The target is EspG1, an ESX-1 secretion-associated protein from Corynebacterium. Its binding site spans several helices, the face of a β-sheet and the C-terminal tail. The binder is a 93-residue helical miniprotein that meets this site mainly through its fourth helix.

Target sequence: MSFGFLFFVPSPDTGTPDGYLPDNALLSLANEHMNTLEAADTATTVDLGQKEPPTWDEAAANAPAQIIDLAGWVNHHADLGAHDPNLPPAFRFLSVSEYPVTPECGVLHIAVPFSTAEVTGRHFQFKAAELGVCMVDDMEQVWVNPTGGDSGLRMRDSLDTVTTHVDRASILAVLGEDVDRRRRADQGIPFVVLEVNGDDSTAPVPGVRYVQAALTGAGWVVEYRTANRHYRLDDGEIDAGNALDSITTVLAEYASGDSASFLAHRWSDASAELMM

Starting binder sequence: MLTKEEKIEIVIDLLEEILNAKDVEELEKKIDEFEDELLNNMDDEELEEISEKLKEFVEENKDDEELQLIFELVEQVIKRAERTRFIYKRAKK

A model of the two together, with the target as the first chain:
Amino acid sequence: MSFGFLFFVPSPDTGTPDGYLPDNALLSLANEHMNTLEAADTATTVDLGQKEPPTWDEAAANAPAQIIDLAGWVNHHADLGAHDPNLPPAFRFLSVSEYPVTPECGVLHIAVPFSTAEVTGRHFQFKAAELGVCMVDDMEQVWVNPTGGDSGLRMRDSLDTVTTHVDRASILAVLGEDVDRRRRADQGIPFVVLEVNGDDSTAPVPGVRYVQAALTGAGWVVEYRTANRHYRLDDGEIDAGNALDSITTVLAEYASGDSASFLAHRWSDASAELMM
Amino acid sequence: MLTKEEKIEIVIDLLEEILNAKDVEELEKKIDEFEDELLNNMDDEELEEISEKLKEFVEENKDDEELQLIFELVEQVIKRAERTRFIYKRAKK
């Protein structure tokens, strides 16, 4: 029994003017890619009586550089683990169902055992986000949405989906969908976190390591973190009749580095509320 | 009743067990235990101390590229625990 991840780079002709695509559009593209893989598999079977994977030379000629790099990275670590019994457990993602992995039709589909899917997926998530590669799984969950480029931030939602293009439009789209999804499922806490990718000194608002917004049973909570303090947005700053837009504005000020607007809101020190 | 030192020692022991897990099933189990300890039993100072210990392990093993994958995973777990436990404390109140 295997679990699958699909990696692809969307066409430059898709998306908004900035190239951002919301997650549901990414899933539609993923489905198109899976249909193409299925059609190619059927055609190969009919022609040869069995499926044969493309050679590396064929894959390299027909795939984006980021897909080739990802496949090479996976194969490198899988090869290390296969030949050194003293390697630490991270190389246990050698349990990829077929090794080596090879791109096909310009995309990369990797099957892993269910027992390794969470750990292996997290390794892939980091690498795919670094390379700007879309990552989705067989359960139609997006793990990485890199469309629109890398803003130097990472936006994570309650499902730990990573978005690398962080601006007002993507914040509103991701937070709004998380709220809608949790409303439909009637469980969990919808939230987004905007955090720096890399060194904290590169934060768009100096000294602010991350900002997050969550919809709790008691209402919206918006907080930011410095090195050792938490600050909470006053409830009066949130327009009850248009809360999502109010919160998105605050988060967008952080993402764009508008420190003056971001810090001018009424924030209070909430650090004591984290005492044990 | 555990002291701050005892809580940190338990979490550091789990981190060492993660680095020495014998198979993926043990790795996943230990990561889950590690995250649960961070979420339920650590304050901000204790999480920072765990982060500093992780930096020591990273430097001591800088030439081991497979261990760097584990270190990246653990770093993300610590960051997620910091953010998530704050959110969940708000939800319980």

All structures and binding effects described here are computed, not measured. Each trial alters the working design, meaning the best binder so far. Residues belong to the binder unless assigned to the target.

## Trial 1: Arg80→Thr and Phe86→Ser

For the binder carrying Arg80→Thr and Phe86→Ser, predicted association with the target is favored over the starting design. Both lie in helix 4. Thr80 gives up a salt bridge to target Asp160 but removes a positive charge near target Arg122. Phe86 packs against target Glu223, His230 and Leu274, whereas serine keeps the Leu274 contact and hydrogen-bonds to target Gln212 and Glu223. Reduced repulsion or better polar pairing could explain the gain, and both changes carry forward.

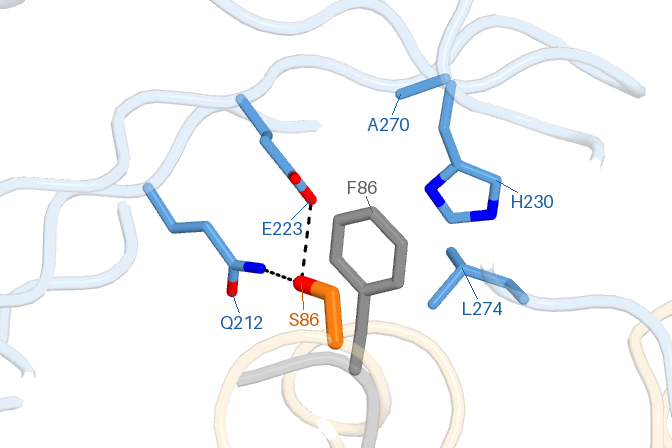
Phe86→Ser, with the old side chain gray, the new one orange, and target residues including Gln212, Glu223 and Leu274 blue. Each close-up shows one of several predicted models, with close polar atoms joined by dashes; a bond that most other predictions lack is treated as absent in the text.

## Trial 2: Leu19→Ile and Arg83→Gly

Leu19→Ile with Arg83→Gly is predicted to be a wash. In helix 1, position 19 loses its backbone hydrogen bond to target Arg92. In helix 4, glycine forfeits arginine's packing against target Val193 and Tyr210 and its salt bridge to target Glu195. New contacts elsewhere, including a salt bridge from Glu35 to target Arg122, may compensate. Neither change is kept.

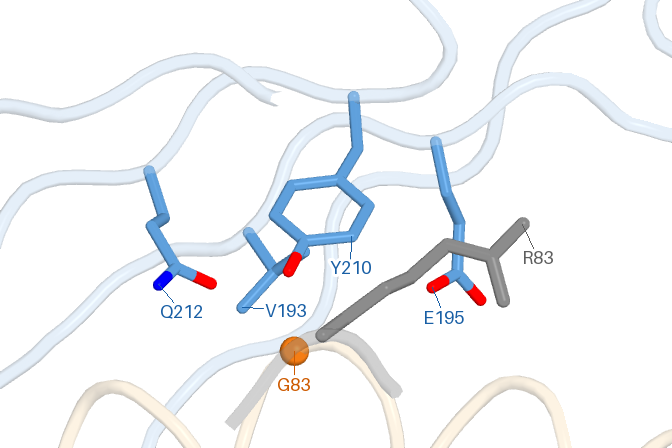
Arg83→Gly beside target Val193, Glu195, Tyr210 and Gln212.

## Trial 3: Glu65→Thr and Glu72→Trp

Compared with the working design, Glu65→Thr and Glu72→Trp in helix 4 produce much looser predicted binding. The shorter threonine loses a hydrogen bond to target His76 and contact with target Leu80. Tryptophan rests against target Phe126, as glutamate does, adding bulk without a new partner. Either change could be responsible, and both are dropped.

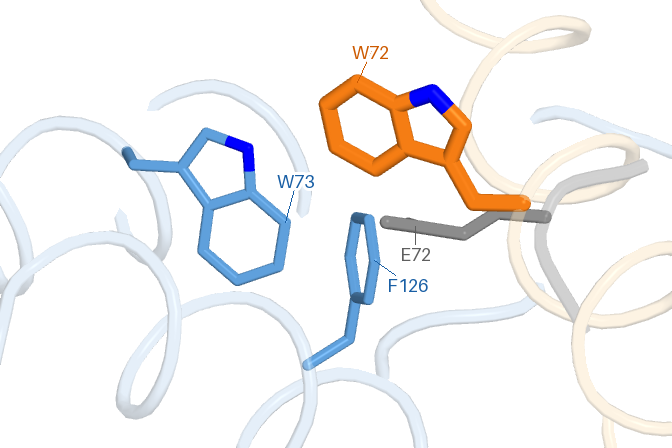
Glu72→Trp beside target Trp73 and Phe126.

## Trial 4: Gln76→Ile

In the Gln76→Ile variant, the binder's modelled hold on the target is weaker. From helix 4, glutamine touches target Phe126 and Arg156, while isoleucine reaches only Phe126. A longer, neutral polar side chain probably suits the neighboring arginine better, and Gln76 stays.

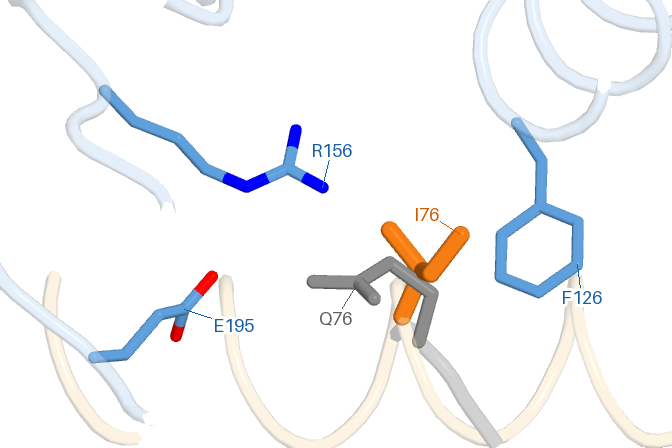
Gln76→Ile beside target Phe126, Arg156 and Glu195.

## Trial 5: Arg83→Val

For the binder carrying Arg83→Val, computed association is favored over the working design. Valine loses the salt bridge to target Glu195 but still packs against Val193 and Tyr210 on the target's sheet. Elsewhere, Val24 gains contacts with target Phe93, Leu94 and Ser95. A compact nonpolar group may fit position 83 better than arginine while supplying packing that glycine cannot. The change carries forward.

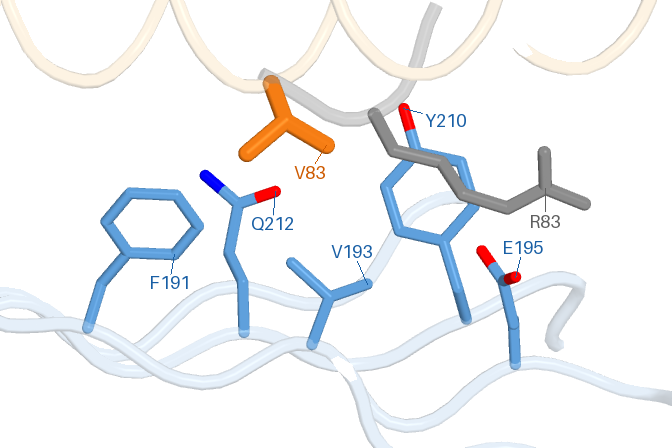
Arg83→Val beside target Phe191, Val193, Glu195 and Tyr210.

## Trial 6: Glu66→Leu and Gln76→Arg

Glu66→Leu with Gln76→Arg, both in helix 4, is expected to be a setback. The binder shifts, and position 66 trades target Phe91 and Phe93 for target His77, Leu80 and Leu87. Arg76 gains a salt bridge to target Glu195 but sits close to target Arg156. That repulsion or the altered seating may outweigh the new contacts. Neither change is kept.

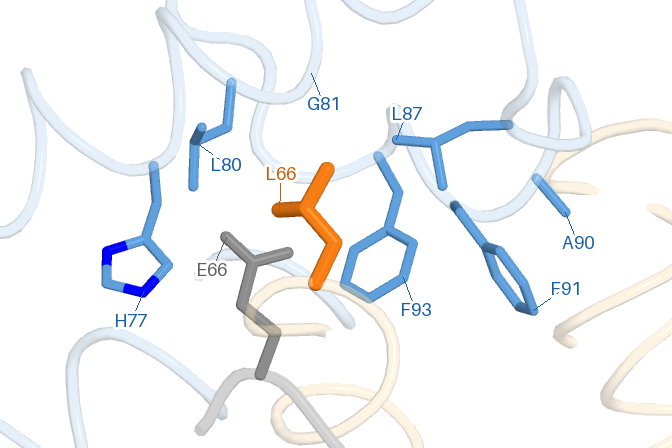
Glu66→Leu among target His77, Leu80, Leu87, Phe91 and Phe93.

## Trial 7: Asp43→Asn and Glu48→Asp

Asp43→Asn and Glu48→Asp produce predicted binding about equivalent to that of the working design. In the loop before helix 3, Asn43 keeps aspartate's contact with target Met275 and adds a hydrogen bond to its backbone. Within that helix, position 48 moves from grazing target Ala227 and Asn228 to a salt bridge with target Arg225. These bonds bring no evident net benefit, and the working design stands.

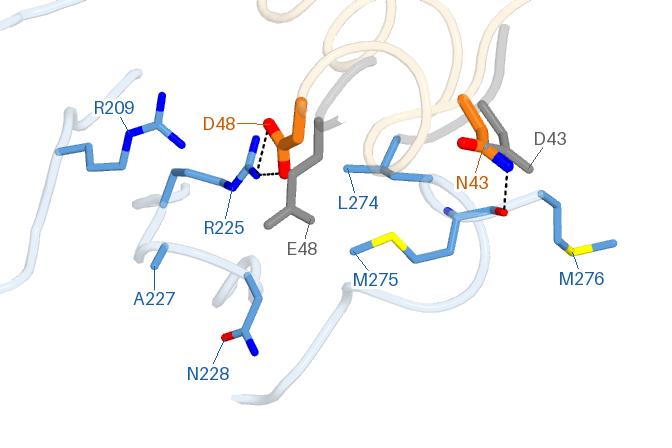
Asp43→Asn and Glu48→Asp near target Arg225, Ala227, Asn228 and Met275.

## Trial 8: Asp44→His

In the Asp44→His variant, the binder's predicted hold is weaker. This helix 3 aspartate forms a salt bridge with target Arg225, a hydrogen bond with target His230 and a backbone-to-backbone bond with target Leu274. Histidine merely leans against Arg225 and Leu274, suggesting that a small acid better suits this spot. Asp44 stays.

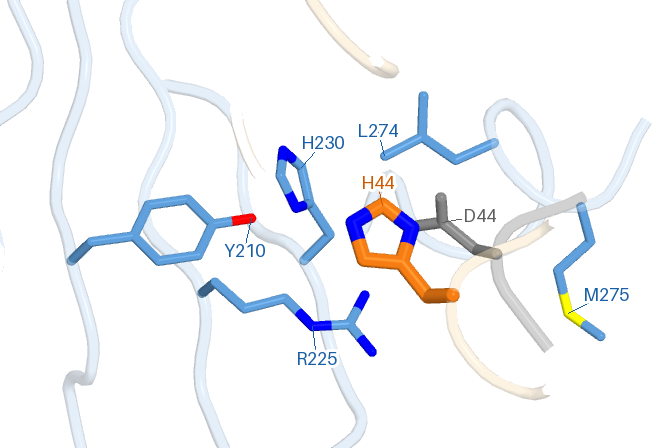
Asp44→His beside target Arg225, His230, Leu274 and Met275.

## Trial 9: Ser86→Ile

For the binder carrying Ser86→Ile, modelled association is disfavored relative to the working design. Isoleucine packs against target His230 and Leu274, much like the original phenylalanine, and loses serine's hydrogen bond to target Gln212. Asp44 also loses its bonds to target His230 and Leu274. Nonpolar bulk appears to disturb this polar network, and Ser86 stays.

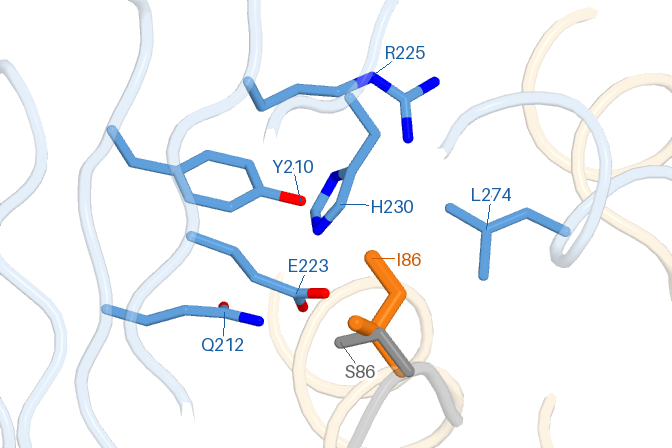
Ser86→Ile beside target Gln212, His230 and Leu274.

## Trial 10: Glu28→Val and Ile70→Asn

Glu28→Val with Ile70→Asn is a predicted setback. In helix 2, valine still touches target Val119 but loses glutamate's hydrogen bond to that residue's backbone and its contact with target Thr116. In helix 4, position 70 goes from brushing target His123 to meeting target Phe93. The lost bond or the loss of a hydrophobic side chain at 70 could be costly. Both changes are dropped.

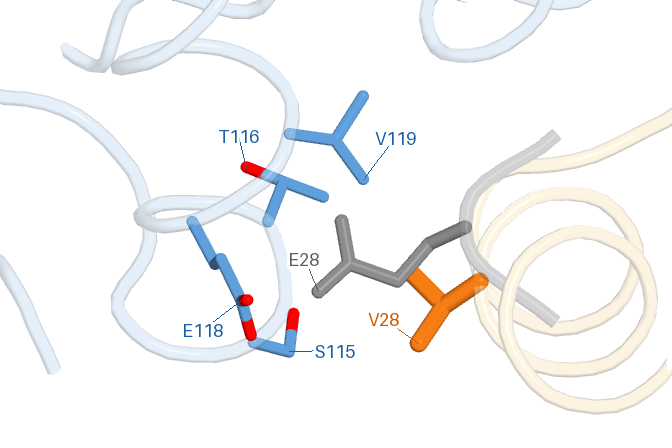
Glu28→Val beside target Thr116, Glu118 and Val119.

## Trial 11: Asp23→Glu

Compared with the working design, Asp23→Glu produces looser computed binding. Either acid in this loop makes only glancing contact with target Arg92, so local contacts do not explain the result. Elsewhere, Asp44 loses its hold on target Leu274 and Met275. Asp23 stays.

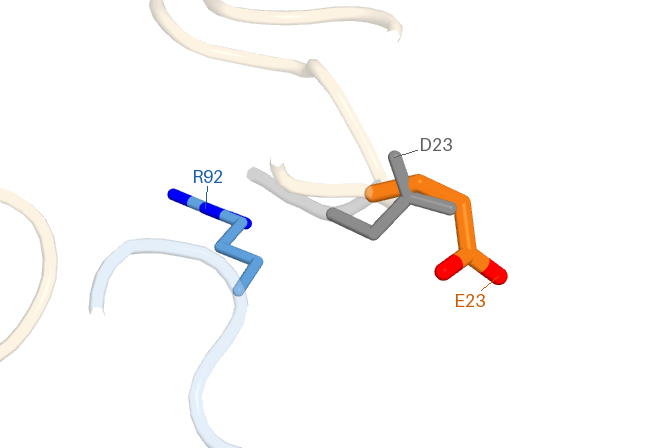
Asp23→Glu near target Arg92.

## Trial 12: Glu82→Leu and Arg85→Trp

In the variant with Glu82→Leu and Arg85→Trp, the binder's predicted hold is far weaker. Leucine removes salt bridges to target Arg209 and Arg225. Tryptophan replaces hydrogen bonds to the backbone of target Leu274 and Met276 with packing against target His230 and Leu274. Nonpolar surface seems a poor substitute for these helix 4 interactions, although each change's share is unknown. Neither is kept.

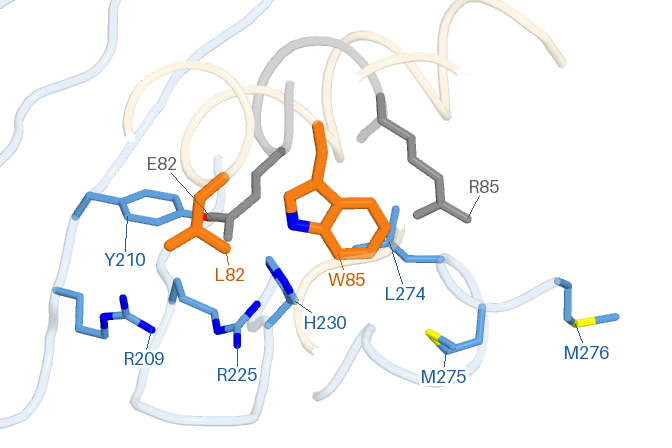
Glu82→Leu and Arg85→Trp among target Arg209, Arg225, His230, Leu274 and Met276.

## Trial 13: Glu48→Phe

For the binder carrying Glu48→Phe, predicted association is on par with the working design. The ring settles against target loop residues Ala227 and Asn228, which glutamate only skims, while Val24 and Glu28 lose some contacts. Together with the aspartate variant, this suggests a tolerant position. Glu48 stays.

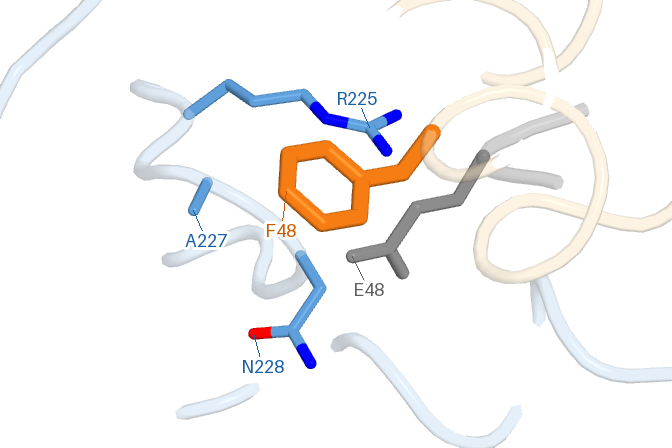
Glu48→Phe beside target Arg225, Ala227 and Asn228.

## Trial 14: Glu28→Tyr

Glu28→Tyr is expected to be a setback. Tyrosine lies against target Glu118 and Val119 but, like valine, lacks the hydrogen bond to the Val119 backbone and the contact with target Thr116. These interactions appear to matter more than added bulk. The change is dropped.

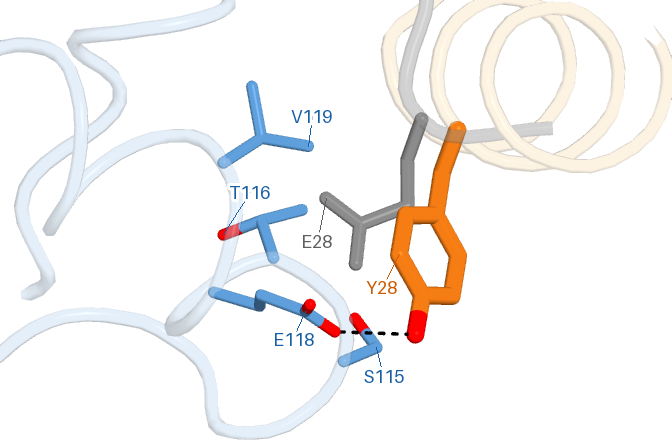
Glu28→Tyr beside target Thr116, Glu118 and Val119.

## Trial 15: Glu28→Gln and Asp43→Asn

Compared with the working design, Glu28→Gln and Asp43→Asn produce tighter predicted binding. Glutamine loses contact with target Thr116 but preserves the hydrogen bond to the backbone of target Val119, suggesting that this bond is the more important of the two. Asn43 again adds a bond to the backbone of target Met275. Shedding two negative charges while retaining hydrogen bonding may help. Neither change is tested alone, and both carry forward.

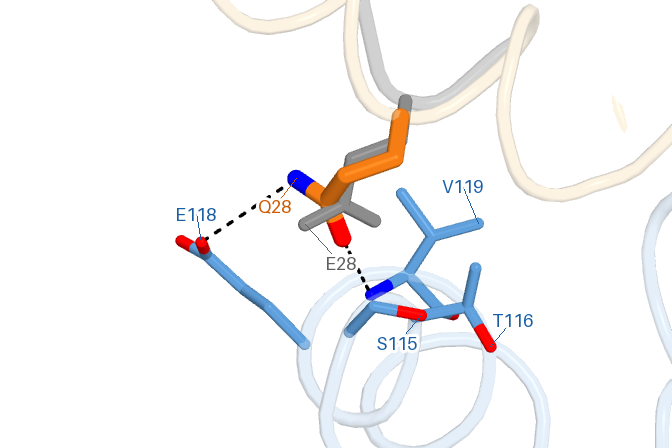
Glu28→Gln beside target Thr116, Glu118 and Val119.

## The resulting design and the target's preferences

The best design combines Glu28→Gln, Asp43→Asn, Arg80→Thr, Arg83→Val and Phe86→Ser. Its predicted binding is far better than that of the starting design, and its interface is modelled with confidence.

Final binder sequence: MLTKEEKIEIVIDLLEEILNAKDVEELQKKIDEFEDELLNNMNDEELEEISEKLKEFVEENKDDEELQLIFELVEQVIKTAEVTRSIYKRAKK

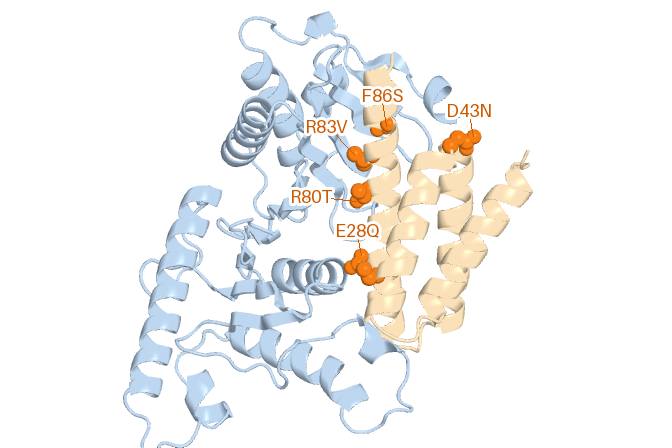
The whole final complex, with the target pale blue, the binder pale orange and side chains that differ from the start as orange spheres.

The predictions favor a long helix that combines hydrophobic packing with specific polar contacts. Leu69 and Leu73 cover the target's helical patch around Trp73, Phe93 and Phe126, and Ile87 meets target Ile189 and Phe191, although no trial varies these three binder residues. Position 83 favors a compact nonpolar side chain against target Val193 and Tyr210.

Around this packing, the predictions favor acids at 44 and 82 facing target Arg225 and Arg209, glutamine at 76 beside target Arg156, and a small hydrogen-bonding residue at 86 near target Gln212. Gln28, Asn43 and Arg85 bond to the target's backbone, though support for these residues and for Glu82 comes from paired changes.

The choices to avoid are nonpolar bulk at 86, side chains at 28 that lose the backbone bond and, more tentatively, positive charge at 76 or 80 beside target arginines. The largest predicted losses follow joint replacement of the charged residues at 65 and 72, or at 82 and 85, with uncharged pairs that include a tryptophan.